Scientist: The target is an autophagy-related protein from a flowering plant.

Target sequence: MAKSSFKQEHDLEKRRAEASRIREKYPDRIPVIVEKSERSDIPNIDKKKYLVPADLTVGQFVYVIRKRIKLSAEKAIFIFVDNVLPPTGAIMSSIYDEKKDEDGFLYVTYSGENTFGDLNFV

Starting binder: QKSKIPQKSKGGEWEEATEGVEDILEAKNDAELEAALEDFTGDDRAYARGILKSRSYKQIDAVSDKYPQEDDSFVMDVLANRNRKRARERQ

Here is the predicted structure of the unmutated complex.
Amino acid sequence: MAKSSFKQEHDLEKRRAEASRIREKYPDRIPVIVEKSERSDIPNIDKKKYLVPADLTVGQFVYVIRKRIKLSAEKAIFIFVDNVLPPTGAIMSSIYDEKKDEDGFLYVTYSGENTFGDLNFV
Amino acid sequence: QKSKIPQKSKGGEWEEATEGVEDILEAKNDAELEAALEDFTGDDRAYARGILKSRSYKQIDAVSDKYPQEDDSFVMDVLANRNRKRARERQ
Repeated sequence: MAKSSFKQEHDLEKRRAEASRIREKYPDRIPVIVEKSERSDIPNIDKKKYLVPADLTVGQFVYVIRKRIKLSAEKAIFIFVDNVLPPTGAIMSSIYDEKKDEDGFLYVTYSGENTFGDLNFV
Repeated sequence: QKSKIPQKSKGGEWEEATEGVEDILEAKNDAELEAALEDFTGDDRAYARGILKSRSYKQIDAVSDKYPQEDDSFVMDVLANRNRKRARERQ
């Protein structure tokens, strides 16, 4: 979250314009950026930009990410929005309305551990 | 195979395990299944049926292997469509 490859590659005005166009063209979808947590050894994802149906649950979106990174069934994956694990039953559009970035994208970080950016002690 | 979205939280609001994958993915009964399928035709309907009858990620992967590999969007649309119809049913 503190560092986003997508934000580094695209300036704010371009990101804002893109998210606005997407929301106008596809009002029933939310624009989501998916990035790997820097501290996790979980596989990298090859696609960052998702148009997610408004009614999809968090748990269903986690499945999509698992499939994309080809994570074996026994391995854990967690997603974070604003450094917090959203409820798996929550609706993605509700999270978007509450947690979208100023640029209009929702940023989702995934990790093999359930503590975002946390450490190693205690 | 019983699957849950894994959770190893400490101090997170999500220490409670989520429902099983079959509760997230599988239609509750035949009526819900057919209602969710009514918006799909042909091969798409067969594919959607496979998704909505799956009880694990492994079963969804097996269905997906029969169809084009670019189907993240389609899988999401199928699940969201079922969620929409499920929400209408509660009214």

Colleague: All structures and binding changes here are computed predictions, not measurements.

Scientist: How do Q1->E, in a binder loop, and N83->H, in helix 5, alter the interaction?

Colleague: The starting binder has no reliable placement, so neither residue has assignable contacts. The predicted interaction is diminished. The mutant cannot be placed either, leaving the cause unclear.

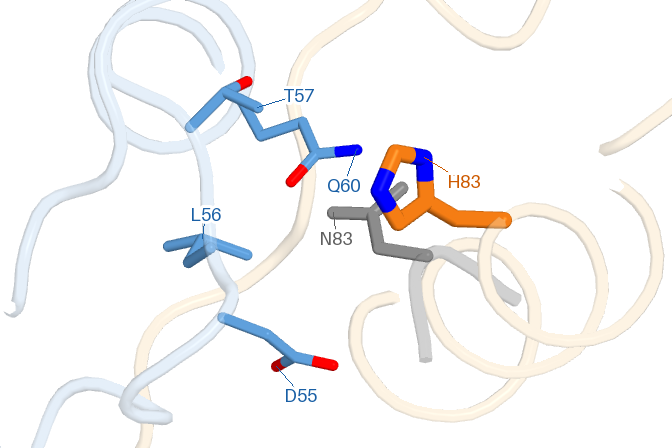
N83->H near target D55, L56 and Q60, with the old side chain gray, the new one orange and target residues blue. Dashes in these pictures mark polar contacts in a single prediction; the text goes by what most predictions agree on, which may be fewer bonds.

Scientist: Do the loop replacements K8->E and K10->D, also without known contacts, favour binding?

Colleague: They disfavour predicted binding. Two positive charges turn negative, but no dependable pose emerges to explain the loss. The starting binder remains the parent sequence.

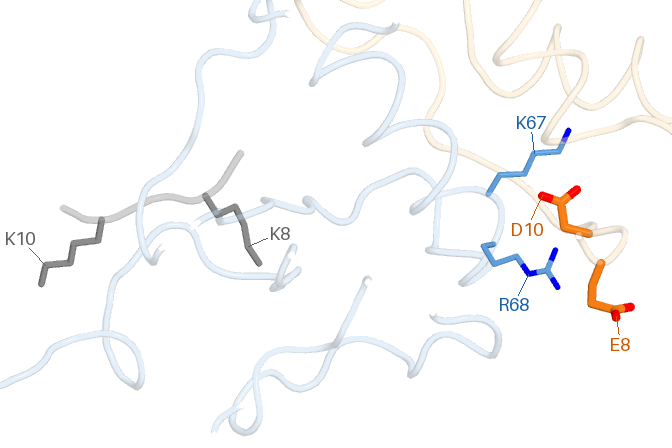
K8->E and K10->D in overlay, with target K67 and R68.

Scientist: If the parent sequence acquires E34->D in helix 2 and S64->T in helix 4, where does binding move?

Colleague: Sharply upward, the prediction says, and both are carried forward. The binder now has a defined pose. Its T64 hydrogen-bonds to and rests against target K67, while its D34 makes no lasting contact. Threonine's extra methyl may help seat the helix, though neither replacement is tested alone.

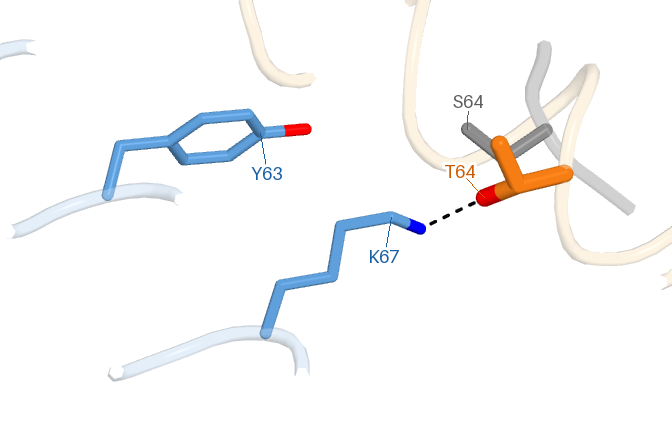
S64->T beside target Y63 and K67.

Scientist: Binder loop residue G12 grazes target K47 and K49, and R84 in helix 5 forms a salt bridge with target D55. What happens with G12->R and R84->F?

Colleague: Predicted binding stays about level, and neither is kept. R12 brushes target K49, and F84 still lies against target D55. The salt bridge may be dispensable, or offset by new contacts from binder W14 to target I33 and binder D71 to target R68.

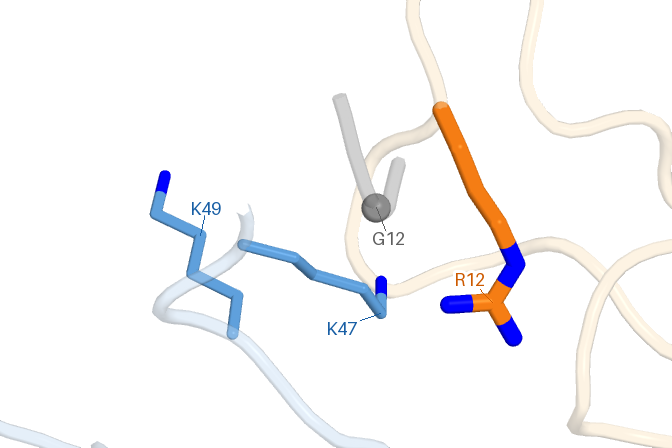
G12->R beside target K47 and K49.

Scientist: In helix 4, I60 and D61 both touch target Y63, D61 with a hydrogen bond. Which way does affinity move with I60->Y and D61->Y?

Colleague: Steeply downward in the prediction, with no reliable pose left. Two bulky rings may crowd the target's tyrosine.

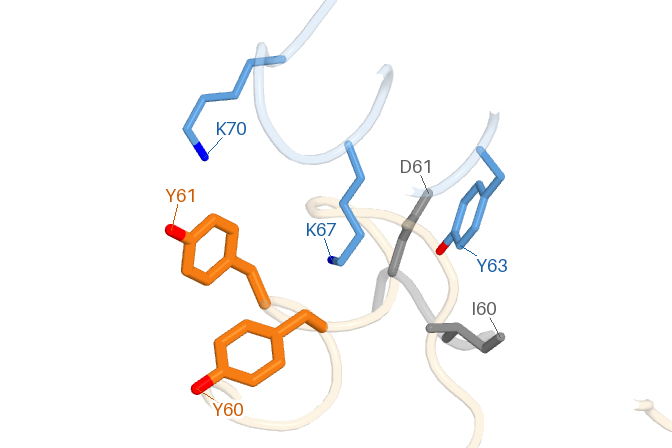
I60->Y and D61->Y in overlay, with target Y63, K67 and K70.

Scientist: How does I60->Y alter the interaction when paired instead with D77->F, which removes helix 5's salt bridge to target R29?

Colleague: The modelled interaction is greatly diminished, and the placement again becomes uncertain. I60->Y is the shared suspect, but losing the charge pair could also matter.

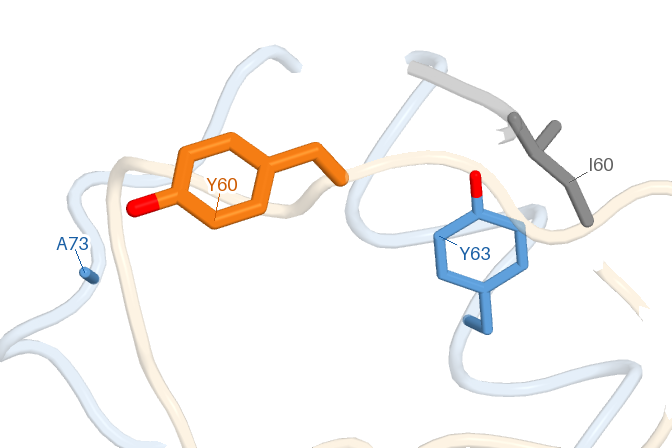
I60->Y in overlay, with target Y63 and A73.

Scientist: In helix 5, D72 rests against target K67, and L79 against target Q60. Do D72->R and L79->A favour binding?

Colleague: They strongly disfavour it in the prediction, leaving no trustworthy pose. Arginine may be repelled by target K67 and R68, while alanine gives up most of leucine's packing surface.

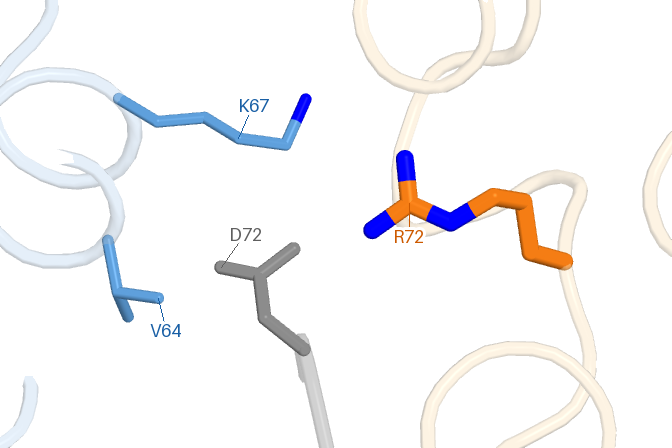
D72->R in overlay, with target V64 and K67.

Scientist: Binder loop residues S9 and E15 have no stable contacts. If the parent sequence acquires S9->T and E15->P, where does binding go?

Colleague: Upward, by prediction, and both are kept. P15 settles against target K47 and L51, while T9 skims target R68. Binder W14 gains target I33, and binder D72 gains target V64 and a salt bridge to R68, although binder E70 loses its backbone bond to that arginine. Proline may stiffen the loop beside W14 in a useful shape.

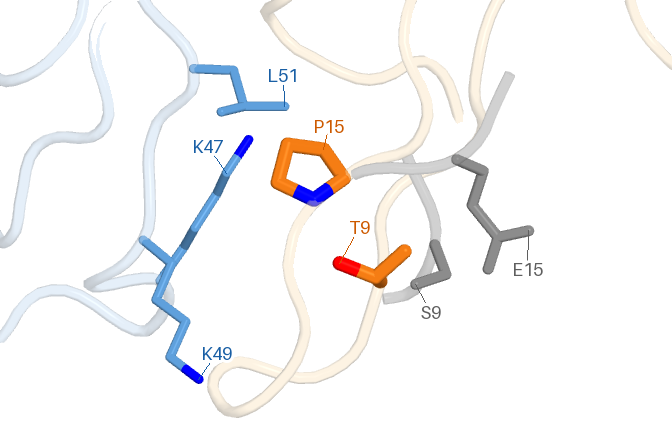
S9->T and E15->P in overlay, with target K47, K49 and L51.

Scientist: Binder K8 only grazes target R68, while L79 sits against target L56 and Q60. What happens with K8->Y and L79->I?

Colleague: Predicted binding decreases. Y8 meets target K47 and K49, hydrogen-bonding to the latter's backbone, and I79 keeps leucine's partners. However, binder D71 loses its salt bridge to target K47, and binder A80 loses target L56. Those losses may outweigh the gains.

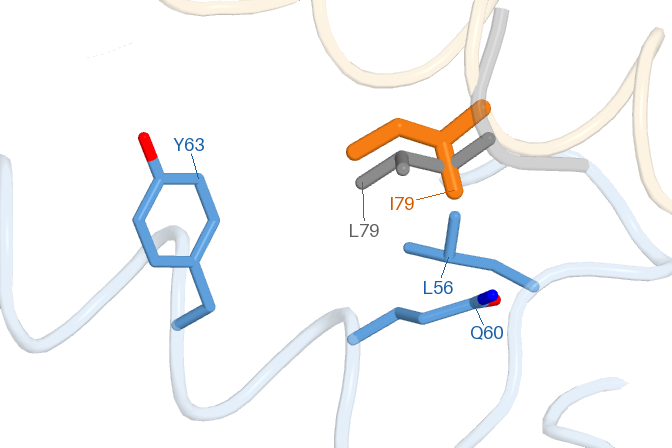
L79->I beside target L56, Q60 and Y63.

Scientist: Binder loop residue E16 lightly touches target K25 and Y26. Which way does affinity move with E16->I plus L79->Q at that same leucine?

Colleague: Downward, as modelled. I16 brushes only target Y26. Q79 keeps target Q60, but both it and binder A80 lose target L56. A polar amide probably suits that hydrophobic neighbour less well than leucine does.

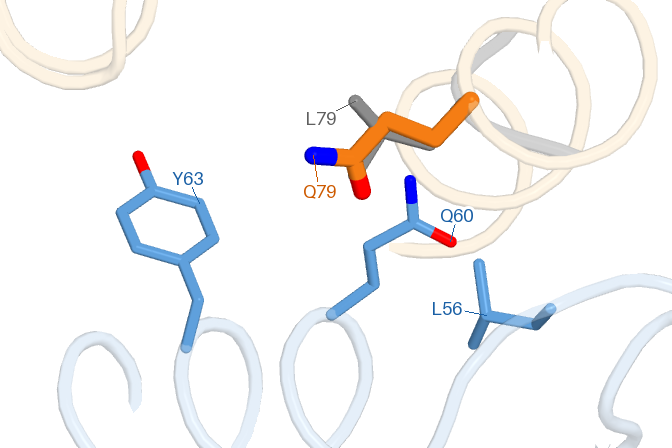
L79->Q beside target L56, Q60 and Y63.

Scientist: Binder G12 now makes a backbone hydrogen bond to target K49, and R84 still pairs with target D55. How do G12->A and R84->N alter the interaction?

Colleague: It is predicted to weaken. A12 keeps the backbone bond, and N84 swaps the salt bridge for a hydrogen bond. Since the phenylalanine mutant tolerates losing that charge, the cause may lie elsewhere, perhaps in binder D71 losing its bridge to target K47.

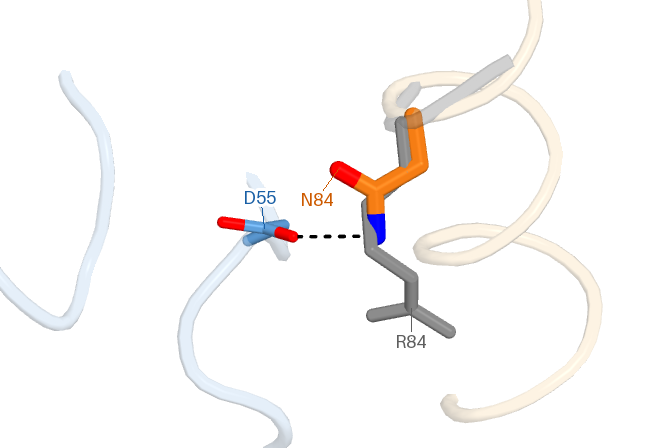
R84->N beside target D55.

Scientist: Binder N83 hydrogen-bonds to target Q60 and the backbone of target D55. Does N83->I favour binding, together with K8->R at the lysine grazing target R68?

Colleague: The pair disfavours predicted binding. I83 loses both bonds and merely skims target T57 and Q60. R8 gains a salt bridge to target D46 but sits close to the target's positive R68. Lost hydrogen bonds and repulsion could both contribute.

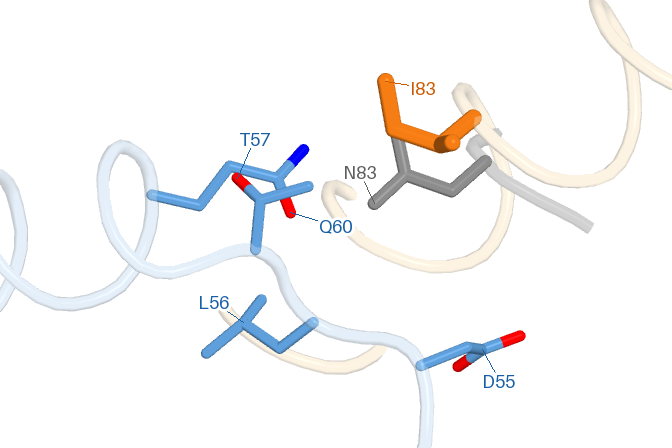
N83->I among target D55, L56, T57 and Q60.

Scientist: In helix 5, D72 touches target V64 and pairs with target R68, while V75 hardly reaches target Y63. Where would D72->Y and V75->W send binding?

Colleague: Far downward, the prediction suggests, with no credible pose. Both mutants that replace D72 fare badly, so its charge may matter, though two large rings could also simply fail to fit.

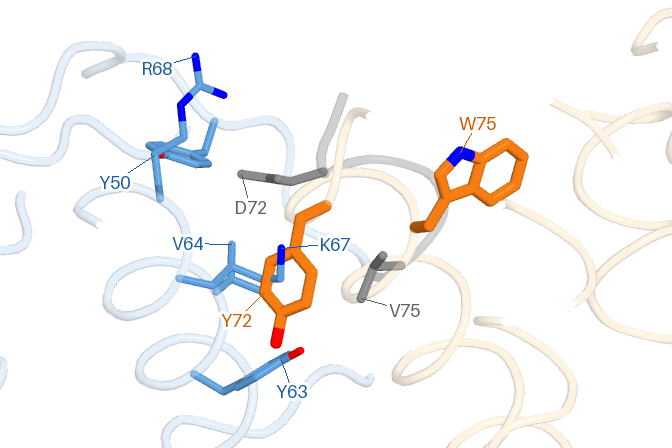
D72->Y and V75->W in overlay, with target Y63, V64, K67 and R68.

Scientist: In the binder loop, G11 brushes target D46, K47 and K48. W14 hydrogen-bonds to target E18 and nestles among target I22, P31, I33, K49, Y50, L51 and F105. What happens with G11->R and W14->F?

Colleague: Computed binding decreases. R11 only grazes target D46. F14 keeps most neighbours but loses target I33 and the hydrogen bond, and binder P15 loses target L51. Phenylalanine is smaller and lacks tryptophan's ring NH, so it probably satisfies this pocket less fully.

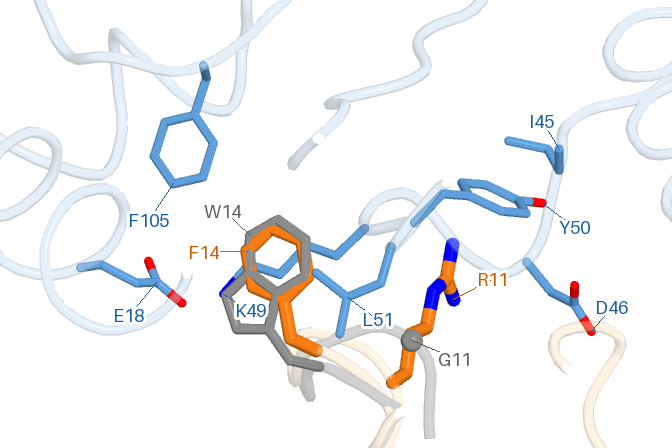
G11->R and W14->F with target E18, D46, K49, L51 and F105.

Scientist: With binder I60 against target Y63 and binder R84 paired with target D55, which way do I60->P and R84->M move affinity?

Colleague: Expected affinity falls sharply, and the pose becomes unreliable. Proline may disrupt helix 4, a likelier cause than the lost salt bridge given the tolerance for F84.

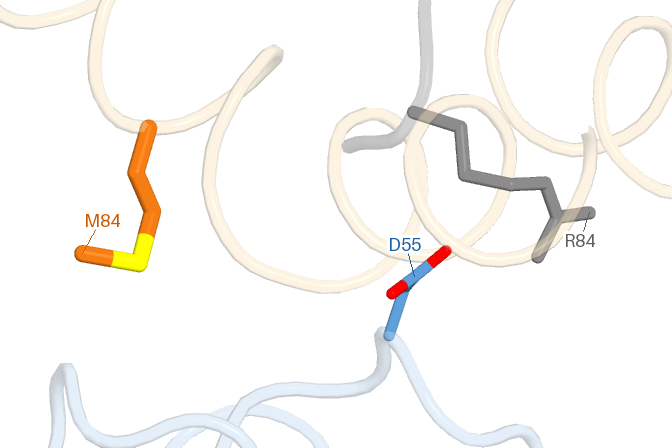
R84->M in overlay, with target D55.

Scientist: Binder E16 skims target K25 and Y26, and D77 pairs with target R29. How do E16->M and D77->W alter the interaction?

Colleague: It is diminished in the prediction, and the pose shifts. M16 now lies against target R29, while W77 scarcely reaches target P53. Binder G12 and W14 lose their hydrogen bonds to the target, and W14 also loses target I22. Removing the salt bridge may let the binder slide, loosening the loop.

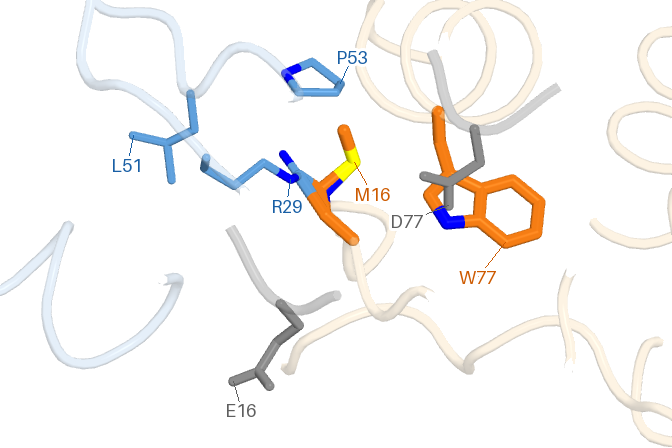
E16->M and D77->W in overlay, with target R29, L51 and P53.

Scientist: Neither Q59 in helix 4 nor E70 in a binder loop has a steady target contact. Do Q59->G and E70->Y favour binding?

Colleague: They favour predicted binding and join the parent sequence. Neither new residue holds a target contact, and binder D61 loses its packing against target Y63, so the contacts do not explain the gain.

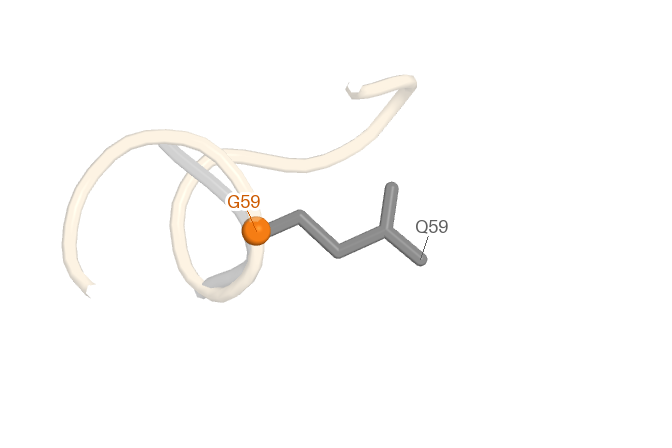
Q59->G, with no target residue close enough to draw.

Scientist: Binder loop residue E13 brushes target K49, and A80 in helix 5 fits against target P53, D55 and L56. Where would binding move with E13->D and A80->P?

Colleague: Downward, as predicted. D13 keeps the light touch, but P80 loses target P53. Binder N83 loses its bond to the backbone of target D55, and binder R84 its packing there. Proline probably distorts this stretch of helix.

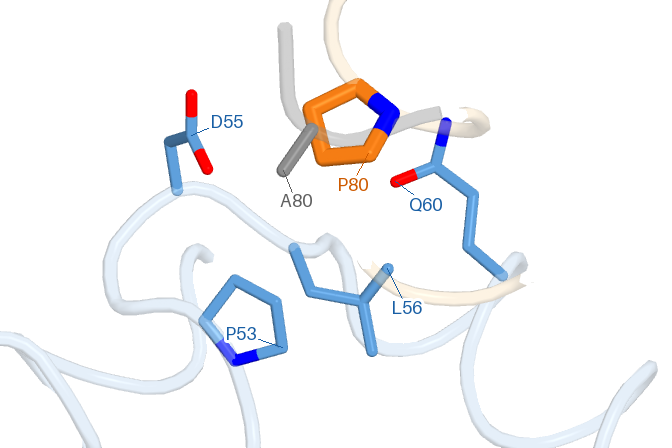
A80->P beside target P53, D55, L56 and Q60.

Scientist: Which design comes out best overall?

Colleague: The one carrying S9->T, E15->P, E34->D, Q59->G, S64->T and E70->Y, predicted to bind far better than the start and with a confidently modelled interface.

Final binder: QKSKIPQKTKGGEWPEATEGVEDILEAKNDAELDAALEDFTGDDRAYARGILKSRSYKGIDAVTDKYPQYDDSFVMDVLANRNRKRARERQ

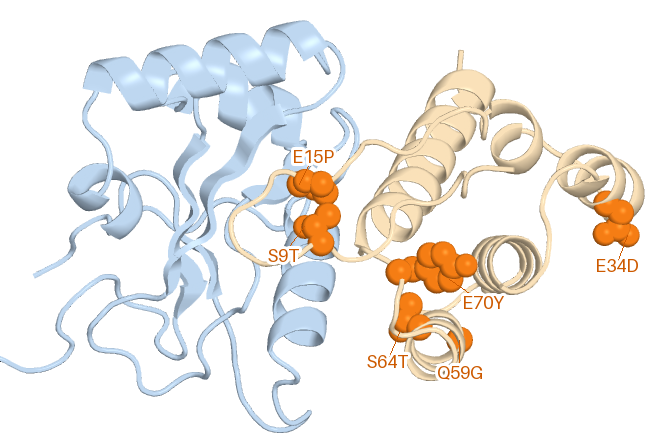
The final complex, with the target pale blue, the binder pale orange and side chains that differ from the start as orange spheres.

Scientist: What does this target want from a binder?

Colleague: Replacements come in pairs, so individual preferences are inferences. In the binder's loop, the predictions favour tryptophan at 14, filling a hydrophobic pocket and bonding to target E18, with proline at 15 and a backbone bond from 12 to target K49. In helix 4, they favour isoleucine at 60 against target Y63, with threonine at 64 and acids at 61 and 65 around target K67.

Binder aspartates 71 and 72 complement target K47 and R68, and aspartate 77 complements target R29. The binder's nonpolar M76, L79 and A80 cover the patch around target L56, while its N83 supplies hydrogen bonds. Its R84 pairs with target D55 but seems more negotiable.

The predictions argue against bulky rings at binder positions 60, 72 and 77, prolines in the contacting helices, and new contacts bought at the cost of established ones.